# Antibody mutations at the surface of a bacterial esterase

Target, a bacterial esterase: MVEPLDEREVTALDEELSAIKAGCKRRFAYVALIVKDWNQELAPWVAPPVYGKVPFGNGAAETLRVIEDGVIPEMKKRFESLKGADVVIGGYSLAGLFALWCAYESPMFSGVAAASPSVWYPRWMDYAGHRKPNARRVYLSLGDAEAKTKHPVMATVADNITALYDLLKRCPDVRSFLEWNEGGHFREPALRTARAFVWAVGW

Starting antibody Fv: VH: EVQLQQSGTVLARPGTSVKMSCKASGYSTKFITIHWVKQRPGQGLEWIGSILLYSGKTNYKQKFKGKAKLTAVTSASTAYMEVNSLTNEDSAVYYCTRLDELGLPLYWGQGTLVTVSA VL: DIQMTQTTSSLSASLGDRVTIGCRASQDIEIFVNWYQQKPDGAVRLLIYYAEFLQSGVPSRFSGSGSGTHFSLTISNLEQEDIGTYFCHQLIGGLSTFGSGTKLEIK

Predicted starting complex, target first:
């Protein structure tokens, strides 16, 4: 399992890992990829800011290269039991969008754990509507109050994730699921992400 | 280039209906929301409602529920608005507009003039 | 529904003047107010979005400010081309509302 994390999210990592261990029936290794510039390193293309004055960058391709060429090969080199293992990518919010984007761009990932993904991201639905993911399993979740934001772009998230799920259901080689959680975007992100990984790994 | 082409001027009699169109071209014409705005002569802009082209999902201003009906043909990137039971109060220019990537009505059609007279 | 109120329906000013147009929201809309100009020929364009950000291609003599429920549009160094009607706007929850408009005339 690979998950991009902000430095501040590392403090909730024990809670997330405990929840994954409790729900996951398969053996797994977990890699936290610490991201210093969240909006730059996880964004697939440049977009205007949604809060404050920090725009989104286009660094997702480089971050994906680090995973493909560095992180996963090194893990398989260090741990014999990981050779031939499935690779699942996942995350929360913008990291959830990054995880989805990775599965459209790379055949490396067998599963995607996208919890409350930022599918409101400008041009994301047009990108996904013209492509198929390479993954076999795609989990989506969203809080049932997340679309009640005052931000006009972020308010599209519920319509967008519903449309994305419809697109995925039309892919015969993809097992997908959309789960609705109680509350807004900031409620229980560690537990929501753990549920995403448990499902995305499969049995 | 994003563009919105609206149907032409309509002369109508009271009590009839009119159906007008708004065709989107340019980027991302499937997952867009089209908004409709009414402007009577010498008056301000009044929002009627919106439609998401992909799903046909609509939102209406309360006073236009039952008065205006929004539909879409996704494959043609075209939204339609039907205004029923026409009266003199329905004589207006009707604009369609499309949101940009910031969720703002940036792109506007040229307007459809509807004139209702006996 | 959120109401957008522009109490001034028309303004008369001279070339080179500084003009301020106010707008009030019926509830807290944070910074999510936009300003539109409608020219006498009916053409509508976006001037300011999210209270203070200048749309591409709009002259820097236009500026916006405010948050919460009170907002303003300022035109410095008024020019002949600025004749038209100015509307504040919001789109929270997918429900759009325009102010009633402020018509600007030049003496």
């Amino acid at each position: 399992m690979v998950e991009p994390l902000d430095e501040r999210e590392v403090t909730a990592l024990d809670e997330e890992l405990s929840a994954i261990k409790a729900g996951c029936k398969r053996r797994f290794a977990y890699v936290a990829l610490i991201v210093k510039d969240w909006n730059q390193e996880l964004a697939p293309w440049v977009a205007p800011p949604v809060y404050g004055k920090v725009p989104f960058g286009n660094g997702a391709a480089e971050t994906l290269r680090v995973i493909e060429d560095g992180v996963i090969p090194e893990m398989k080199k260090r741990f014999e039991s990981l050779k031939g293992a499935d690779v699942v990518i996942g995350g929360y919010s913008l990291a959830g969008l990054f995880a989805l984007w990775c599965a459209y761009e790379s055949p490396m990932f067998s599963g995607v754990a996208a919890a409350s993904p930022s599918v409101w991201y400008p041009r994301w639905m047009d990108y996904a509507g013209h492509r198929k993911p390479n993954a076999r399993r795609v989990y989506l979740s969203l809080g049932d109050a997340e679309a009640k934001t005052k931000h006009p772009v972020m308010a599209t998230v519920a319509d967008n994730i519903t449309a994305l799920y419809d697109l995925l259901k039309r892919c015969p080689d993809v097992r997908s699921f959309l789960e609705w959680n109680e509350g807004g975007h900031f409620r229980e992100p560690a537990l929501r992400t753990a549920r995403a990984f448990v499902w995305a790994v499969g049995w | 280039e994003v563009q919105l082409q609206q149907s032409g001027t309509v002369l109508a009699r009271p009590g009839t209906s009119v159906k007008m169109s708004c065709k989107a071209s340019g980027y991302s014409t499937k997952f867009i929301t089209i908004h409709w705005v009414k402007q009577r002569p010498g008056q301000g802009l009044e929002w009627i409602g919106s439609i998401l082209l992909y799903s046909g999902k609509t939102n209406y201003k309360q006073k236009f529920k039952g008065k205006a009906k929004l539909t879409a043909v996704t494959s043609a990137s075209t939204a339609y608005m039907e205004v029923n039971s026409l009266t003199n109060e329905d004589s207006a220019v009707y604009y369609c507009t499309r949101l940009d990537e910031l969720g703002l009505p940036l792109y506007w059609g040229q307007g459809t003039l509807v004139t209702v007279s006996a | 529904d959120i109401q957008m109120t522009q109490t001034t329906s028309s303004l008369s000013a001279s070339l080179g003047d500084r003009v301020t147009i106010g707008c009030r929201a019926s509830q807290d809309i944070e910074i999510f107010v936009n300003w539109y100009q409608q020219k006498p020929d009916g053409a509508v364009r976006l001037l300011i979005y999210y209270a203070e950000f200048l749309q591409s291609g709009v002259p820097s003599r236009f500026s916006g400010s405010g948050s919460g429920t009170h907002f303003s549009l300022t035109i410095s160094n008024l020019e002949q081309e600025d004749i038209g009607t100015y509307f504040c706007h919001q789109l929270i929850g997918g429900l759009s509302t325009f102010g009633s408009g402020t018509k600007l005339e030049i003496k």

The site combines two helical stretches of the esterase, around Met125–Gly129 and Asp159–Leu167, with loops bearing Pro48, Pro122–Arg123 and Lys150–Pro152. Antibody residues are labelled heavy or light and numbered sequentially along each chain; all others belong to the target.

Every structure and change in binding here is computed, and none has been checked by measurement. Each mutant is made from, and compared with, the baseline: the best design so far.

## CDR-H1, CDR-H2 and CDR-L1

Heavy Ser28 rests against Asp126. What is heavy p.Ser28His likely to do to binding?

Prediction: Likely diminish it. The mutant has no reliable pose, so its contacts are unknown. The imidazole ring may be too bulky for a spot that accommodates serine.

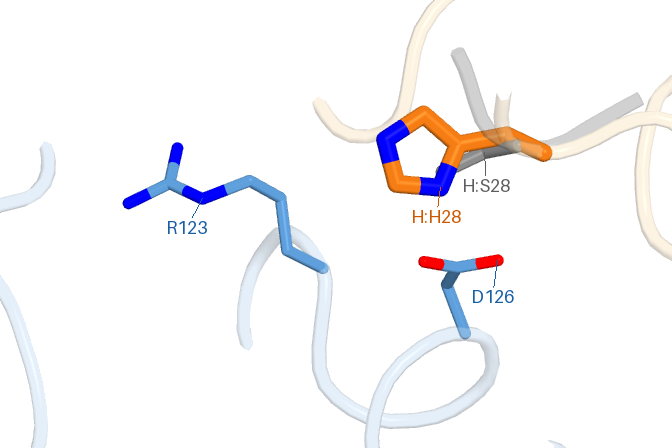
Heavy p.Ser28His near Arg123 and Asp126, with the old side chain gray, the new one orange and target residues blue. In every panel, a dashed line is a polar contact in that particular model; the description keeps to bonds found in a majority of the models.

Heavy Phe31 lies against Met125 and Gly129. Is heavy p.Phe31Leu a gain or a loss for binding?

Prediction: Seemingly a loss, with no dependable placement of the antibody. Glycine leaves the helix backbone exposed, and a flat ring probably covers that surface better than branched leucine.

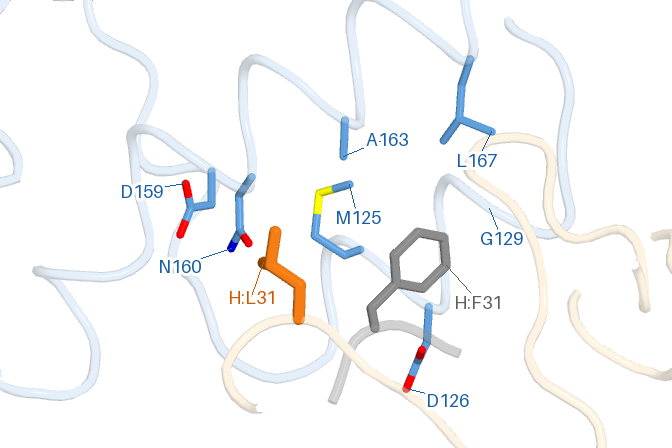
Heavy p.Phe31Leu with target residues including Met125, Gly129 and Leu167.

Heavy Leu52 touches Asp159. Does heavy p.Leu52Tyr leave binding intact?

Prediction: Yes, and it improves it greatly. Tyrosine keeps the Asp159 contact and hydrogen-bonds to Asn160, so a ring with a polar tip seems to suit this polar patch. Heavy Phe31 also gains Leu167, while heavy Ser28 stops packing against Asp126 and light Tyr50 leaves His151. This mutant becomes the baseline.

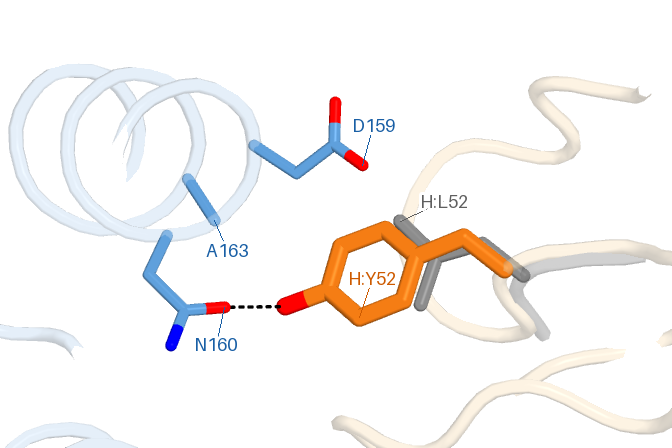
Heavy p.Leu52Tyr beside Asp159, Asn160 and Ala163.

Heavy Phe31 now touches Met125, Gly129, Ala163 and Leu167, while heavy Tyr54 covers Ala163 and Leu167 and hydrogen-bonds to Asp166. Is it true that heavy p.Phe31Tyr + p.Tyr54Ala would impair recognition?

Prediction: True, recognition would suffer. Heavy Tyr31 keeps the same partners, but heavy Ala54 has no lasting contact. Losing the ring and its hydrogen bond is a plausible cost, although either mutation could contribute.

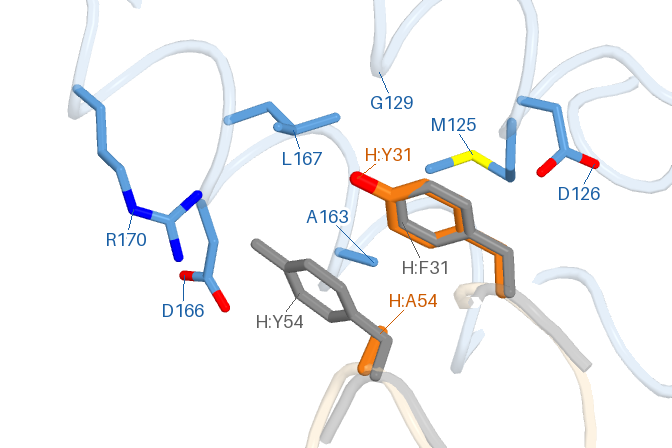
Heavy p.Phe31Tyr + p.Tyr54Ala with Met125, Gly129, Ala163, Asp166 and Leu167.

Heavy Phe31 still bridges the two helices, and light Phe32 lies along Lys150, His151 and Pro152. How is heavy p.Phe31Leu + light p.Phe32Val likely to affect binding?

Prediction: Likely diminish it sharply. No trustworthy pose emerges. Removing both rings presumably weakens two separate patches at once, though the pair does not reveal each mutation's share.

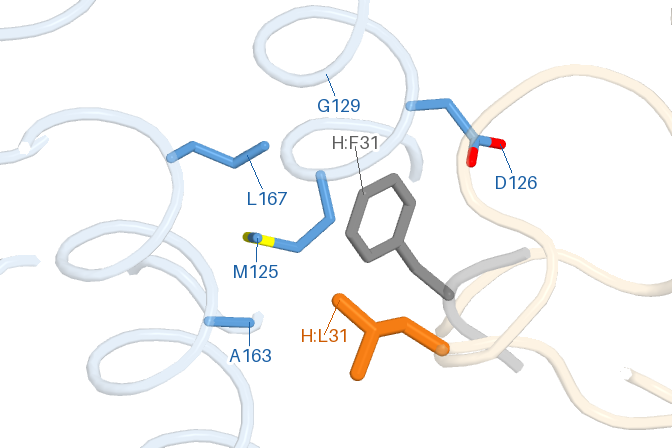
Heavy p.Phe31Leu, one mutation of the pair, near Met125, Gly129, Ala163 and Leu167.

## Around Pro152 and the Asp159 helix

Heavy Gly103, in CDR-H3, only grazes Pro152 and Val153. Would you call heavy p.Gly103Arg a gain or a loss?

Prediction: Seemingly a gain. Arginine settles against Pro152, Val153 and Thr156. No salt bridge appears, so its long side chain probably helps by filling space. Light Tyr50 trades Pro152 for His151, and heavy Tyr52 loses its Asn160 hydrogen bond. The mutation joins heavy p.Leu52Tyr in the baseline.

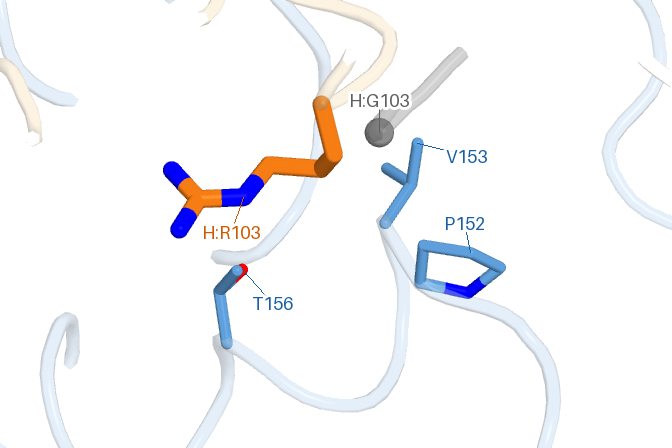
Heavy p.Gly103Arg beside Pro152, Val153 and Thr156.

In this baseline, heavy Tyr54 sits on Ala163 and hydrogen-bonds to Asp166. Does binding survive heavy p.Tyr54Glu?

Prediction: No, it is severely impaired, and the antibody cannot be placed with confidence. Glutamate gives up the ring that covers Ala163, and its negative charge beside Asp166 may add to the penalty.

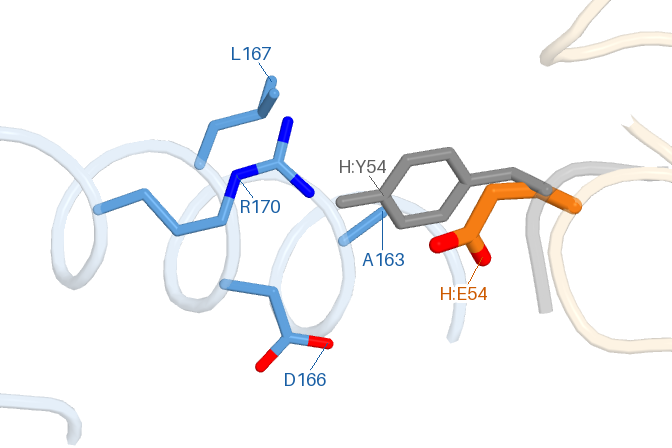
Heavy p.Tyr54Glu near Ala163, Asp166, Leu167 and Arg170.

Heavy Lys57 forms a salt bridge with Asp159. Heavy p.Lys57Asp would impair recognition of the target: true or false?

Prediction: True, and by a wide margin. The pose becomes uncertain. Reversing the charge would replace an attractive pair with two acids that repel each other, which is the likely explanation.

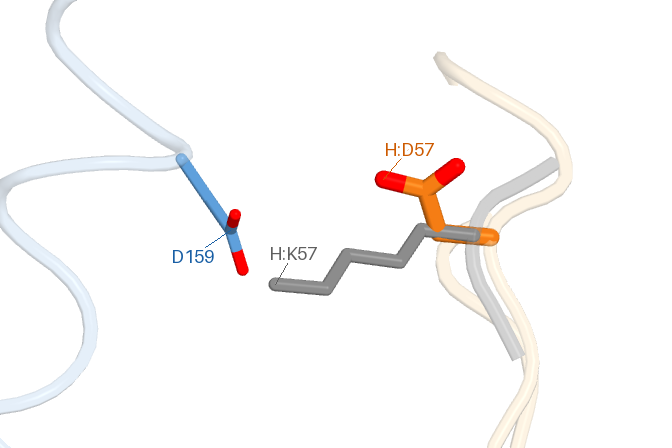
Heavy p.Lys57Asp and the target's Asp159.

Heavy Arg103 contacts Pro152, Val153 and Thr156, and light Ile92 touches Lys150. What would heavy p.Arg103Leu + light p.Ile92Val do to binding?

Prediction: Likely diminish it. Light Val92 still meets Lys150, but heavy Leu103 makes no stable contact. Elsewhere, heavy Tyr27 gains Arg123, heavy Tyr52 recovers its Asn160 hydrogen bond, and heavy Ser28 loses one to Asp126. Leucine may lack the necessary reach, but the two mutations are not tested separately.

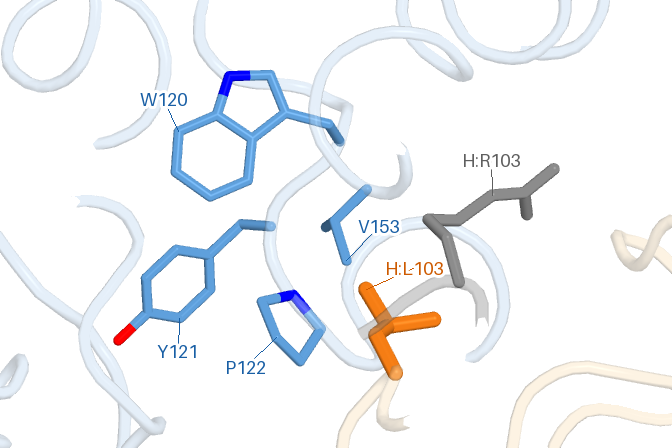
Heavy p.Arg103Leu near Trp120, Tyr121, Pro122 and Val153, with the old binder laid onto the new pose.

## The Lys150 loop and the heavy-chain CDRs

Light Phe32 spans Lys150, His151 and Pro152. Does light p.Phe32Leu come out as a gain or a loss?

Prediction: Seemingly a large loss. Leucine touches the same residues, so the contacts alone do not explain it. An aromatic face may fit against histidine and proline more closely than an aliphatic side chain can.

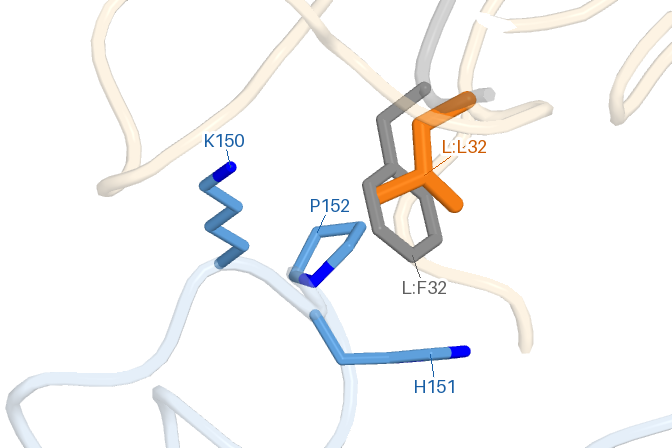
Light p.Phe32Leu against Lys150, His151 and Pro152.

Neither heavy Leu53 nor light Gly93 is in steady contact with the target. Does heavy p.Leu53Phe + light p.Gly93Tyr leave binding intact?

Prediction: Yes, and it improves it. Light Tyr93 lies against Thr149 and Lys150, heavy Phe53 still has no regular partner, and light Tyr50 loses His151. Wider coverage of the loop is a plausible reason, though neither mutation can be credited alone. Both enter the baseline.

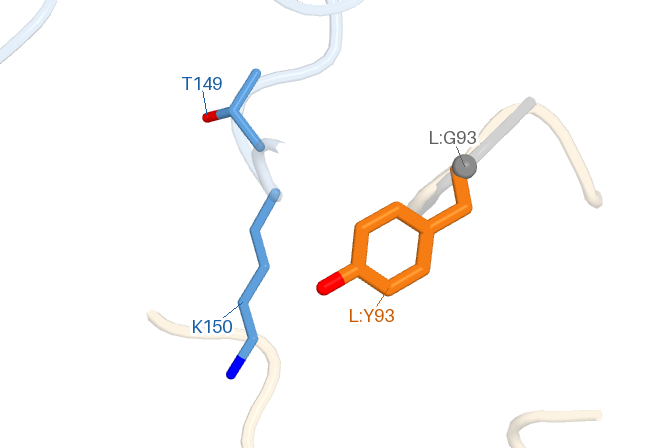
Light p.Gly93Tyr, one mutation of the pair, beside Thr149 and Lys150.

Heavy Phe31 now rests on Met125, Gly129 and Leu167. Is it true that heavy p.Phe31Tyr alone would impair recognition?

Prediction: True, recognition would be impaired. Tyrosine retains only Met125. Its hydroxyl may be awkward to bury in this largely nonpolar patch, although it keeps its contacts in the earlier double mutant, so the fit seems to depend on context.

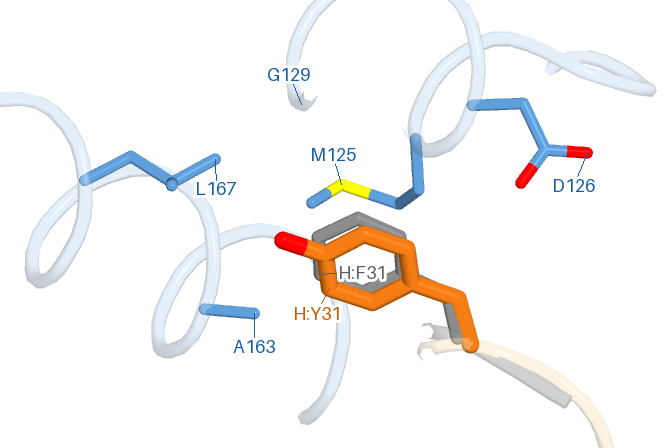
Heavy p.Phe31Tyr with Met125, Gly129, Ala163 and Leu167.

Heavy Tyr54 now packs against Ala163 and Asp166. What is the likely effect of heavy p.Tyr54Arg on binding?

Prediction: Likely a steep decline, with no credible pose. Arginine could in principle pair with Asp166, but Arg170 is also nearby. Since both charges fare badly here, and so does the mutant containing alanine, the shared problem is probably loss of the tyrosine ring.

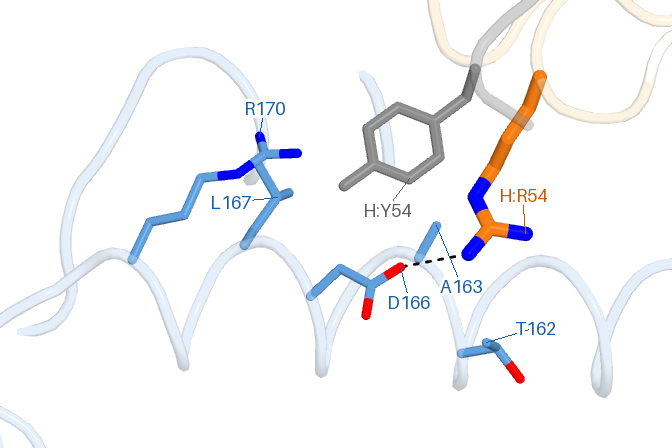
Heavy p.Tyr54Arg near Ala163, Asp166, Leu167 and Arg170.

Heavy Asp100 has no consistent contact with the esterase. Is heavy p.Asp100Asn a gain or a loss?

Prediction: Seemingly neither; a wash. Asparagine also stays clear of the target, which probably explains why removing the charge matters so little. The baseline keeps aspartate.

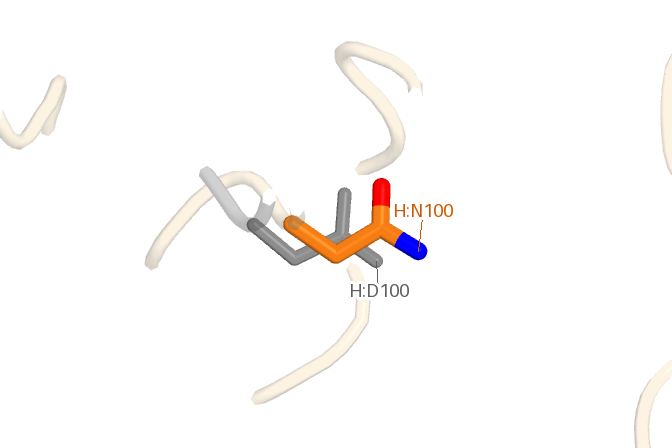
Heavy p.Asp100Asn, with no target residue close enough to be drawn.

## The interface as a whole

The best design carries heavy p.Leu52Tyr + p.Leu53Phe + p.Gly103Arg and light p.Gly93Tyr. It has a confidently modelled interface and is predicted to bind far better than the starting antibody.

Its sequence: VH: EVQLQQSGTVLARPGTSVKMSCKASGYSTKFITIHWVKQRPGQGLEWIGSIYFYSGKTNYKQKFKGKAKLTAVTSASTAYMEVNSLTNEDSAVYYCTRLDELRLPLYWGQGTLVTVSA VL: DIQMTQTTSSLSASLGDRVTIGCRASQDIEIFVNWYQQKPDGAVRLLIYYAEFLQSGVPSRFSGSGSGTHFSLTISNLEQEDIGTYFCHQLIYGLSTFGSGTKLEIK

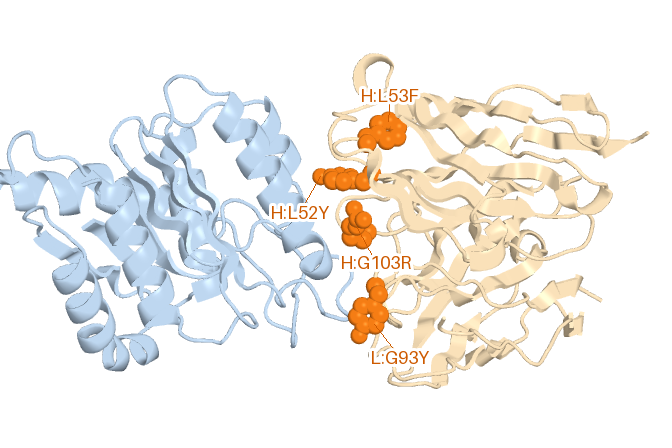
The whole final complex, with the target pale blue, the antibody pale orange and side chains that differ from the start as orange spheres.

On the helices, the predictions favor phenylalanine at heavy 31, over Met125, Gly129 and Leu167, and tyrosine at heavy 54, over Ala163 and Asp166. They also favor a positive charge at heavy 57, opposite Asp159. Tyrosine is preferred to leucine at heavy 52, although it makes no steady contact in the final model, so its hydrogen bond may not be the whole explanation.

Around Thr149–Thr156, they favor phenylalanine at light 32 and the long reach of arginine at heavy 103. Tyrosine at light 93 extends the coverage, but is supported only together with heavy Phe53. Light Asp28, Glu30 and Ile92 also meet Lys150, while heavy Glu101 touches Pro122 and heavy Leu102 touches Pro48 and Val153.

The predictions argue against histidine at heavy 28, leucine or tyrosine at heavy 31, glutamate or arginine at heavy 54, aspartate at heavy 57 and leucine at light 32. Overall, they favor keeping the aromatic contacts and the salt bridge, and adding larger side chains where a glycine leaves nearby target surface uncovered.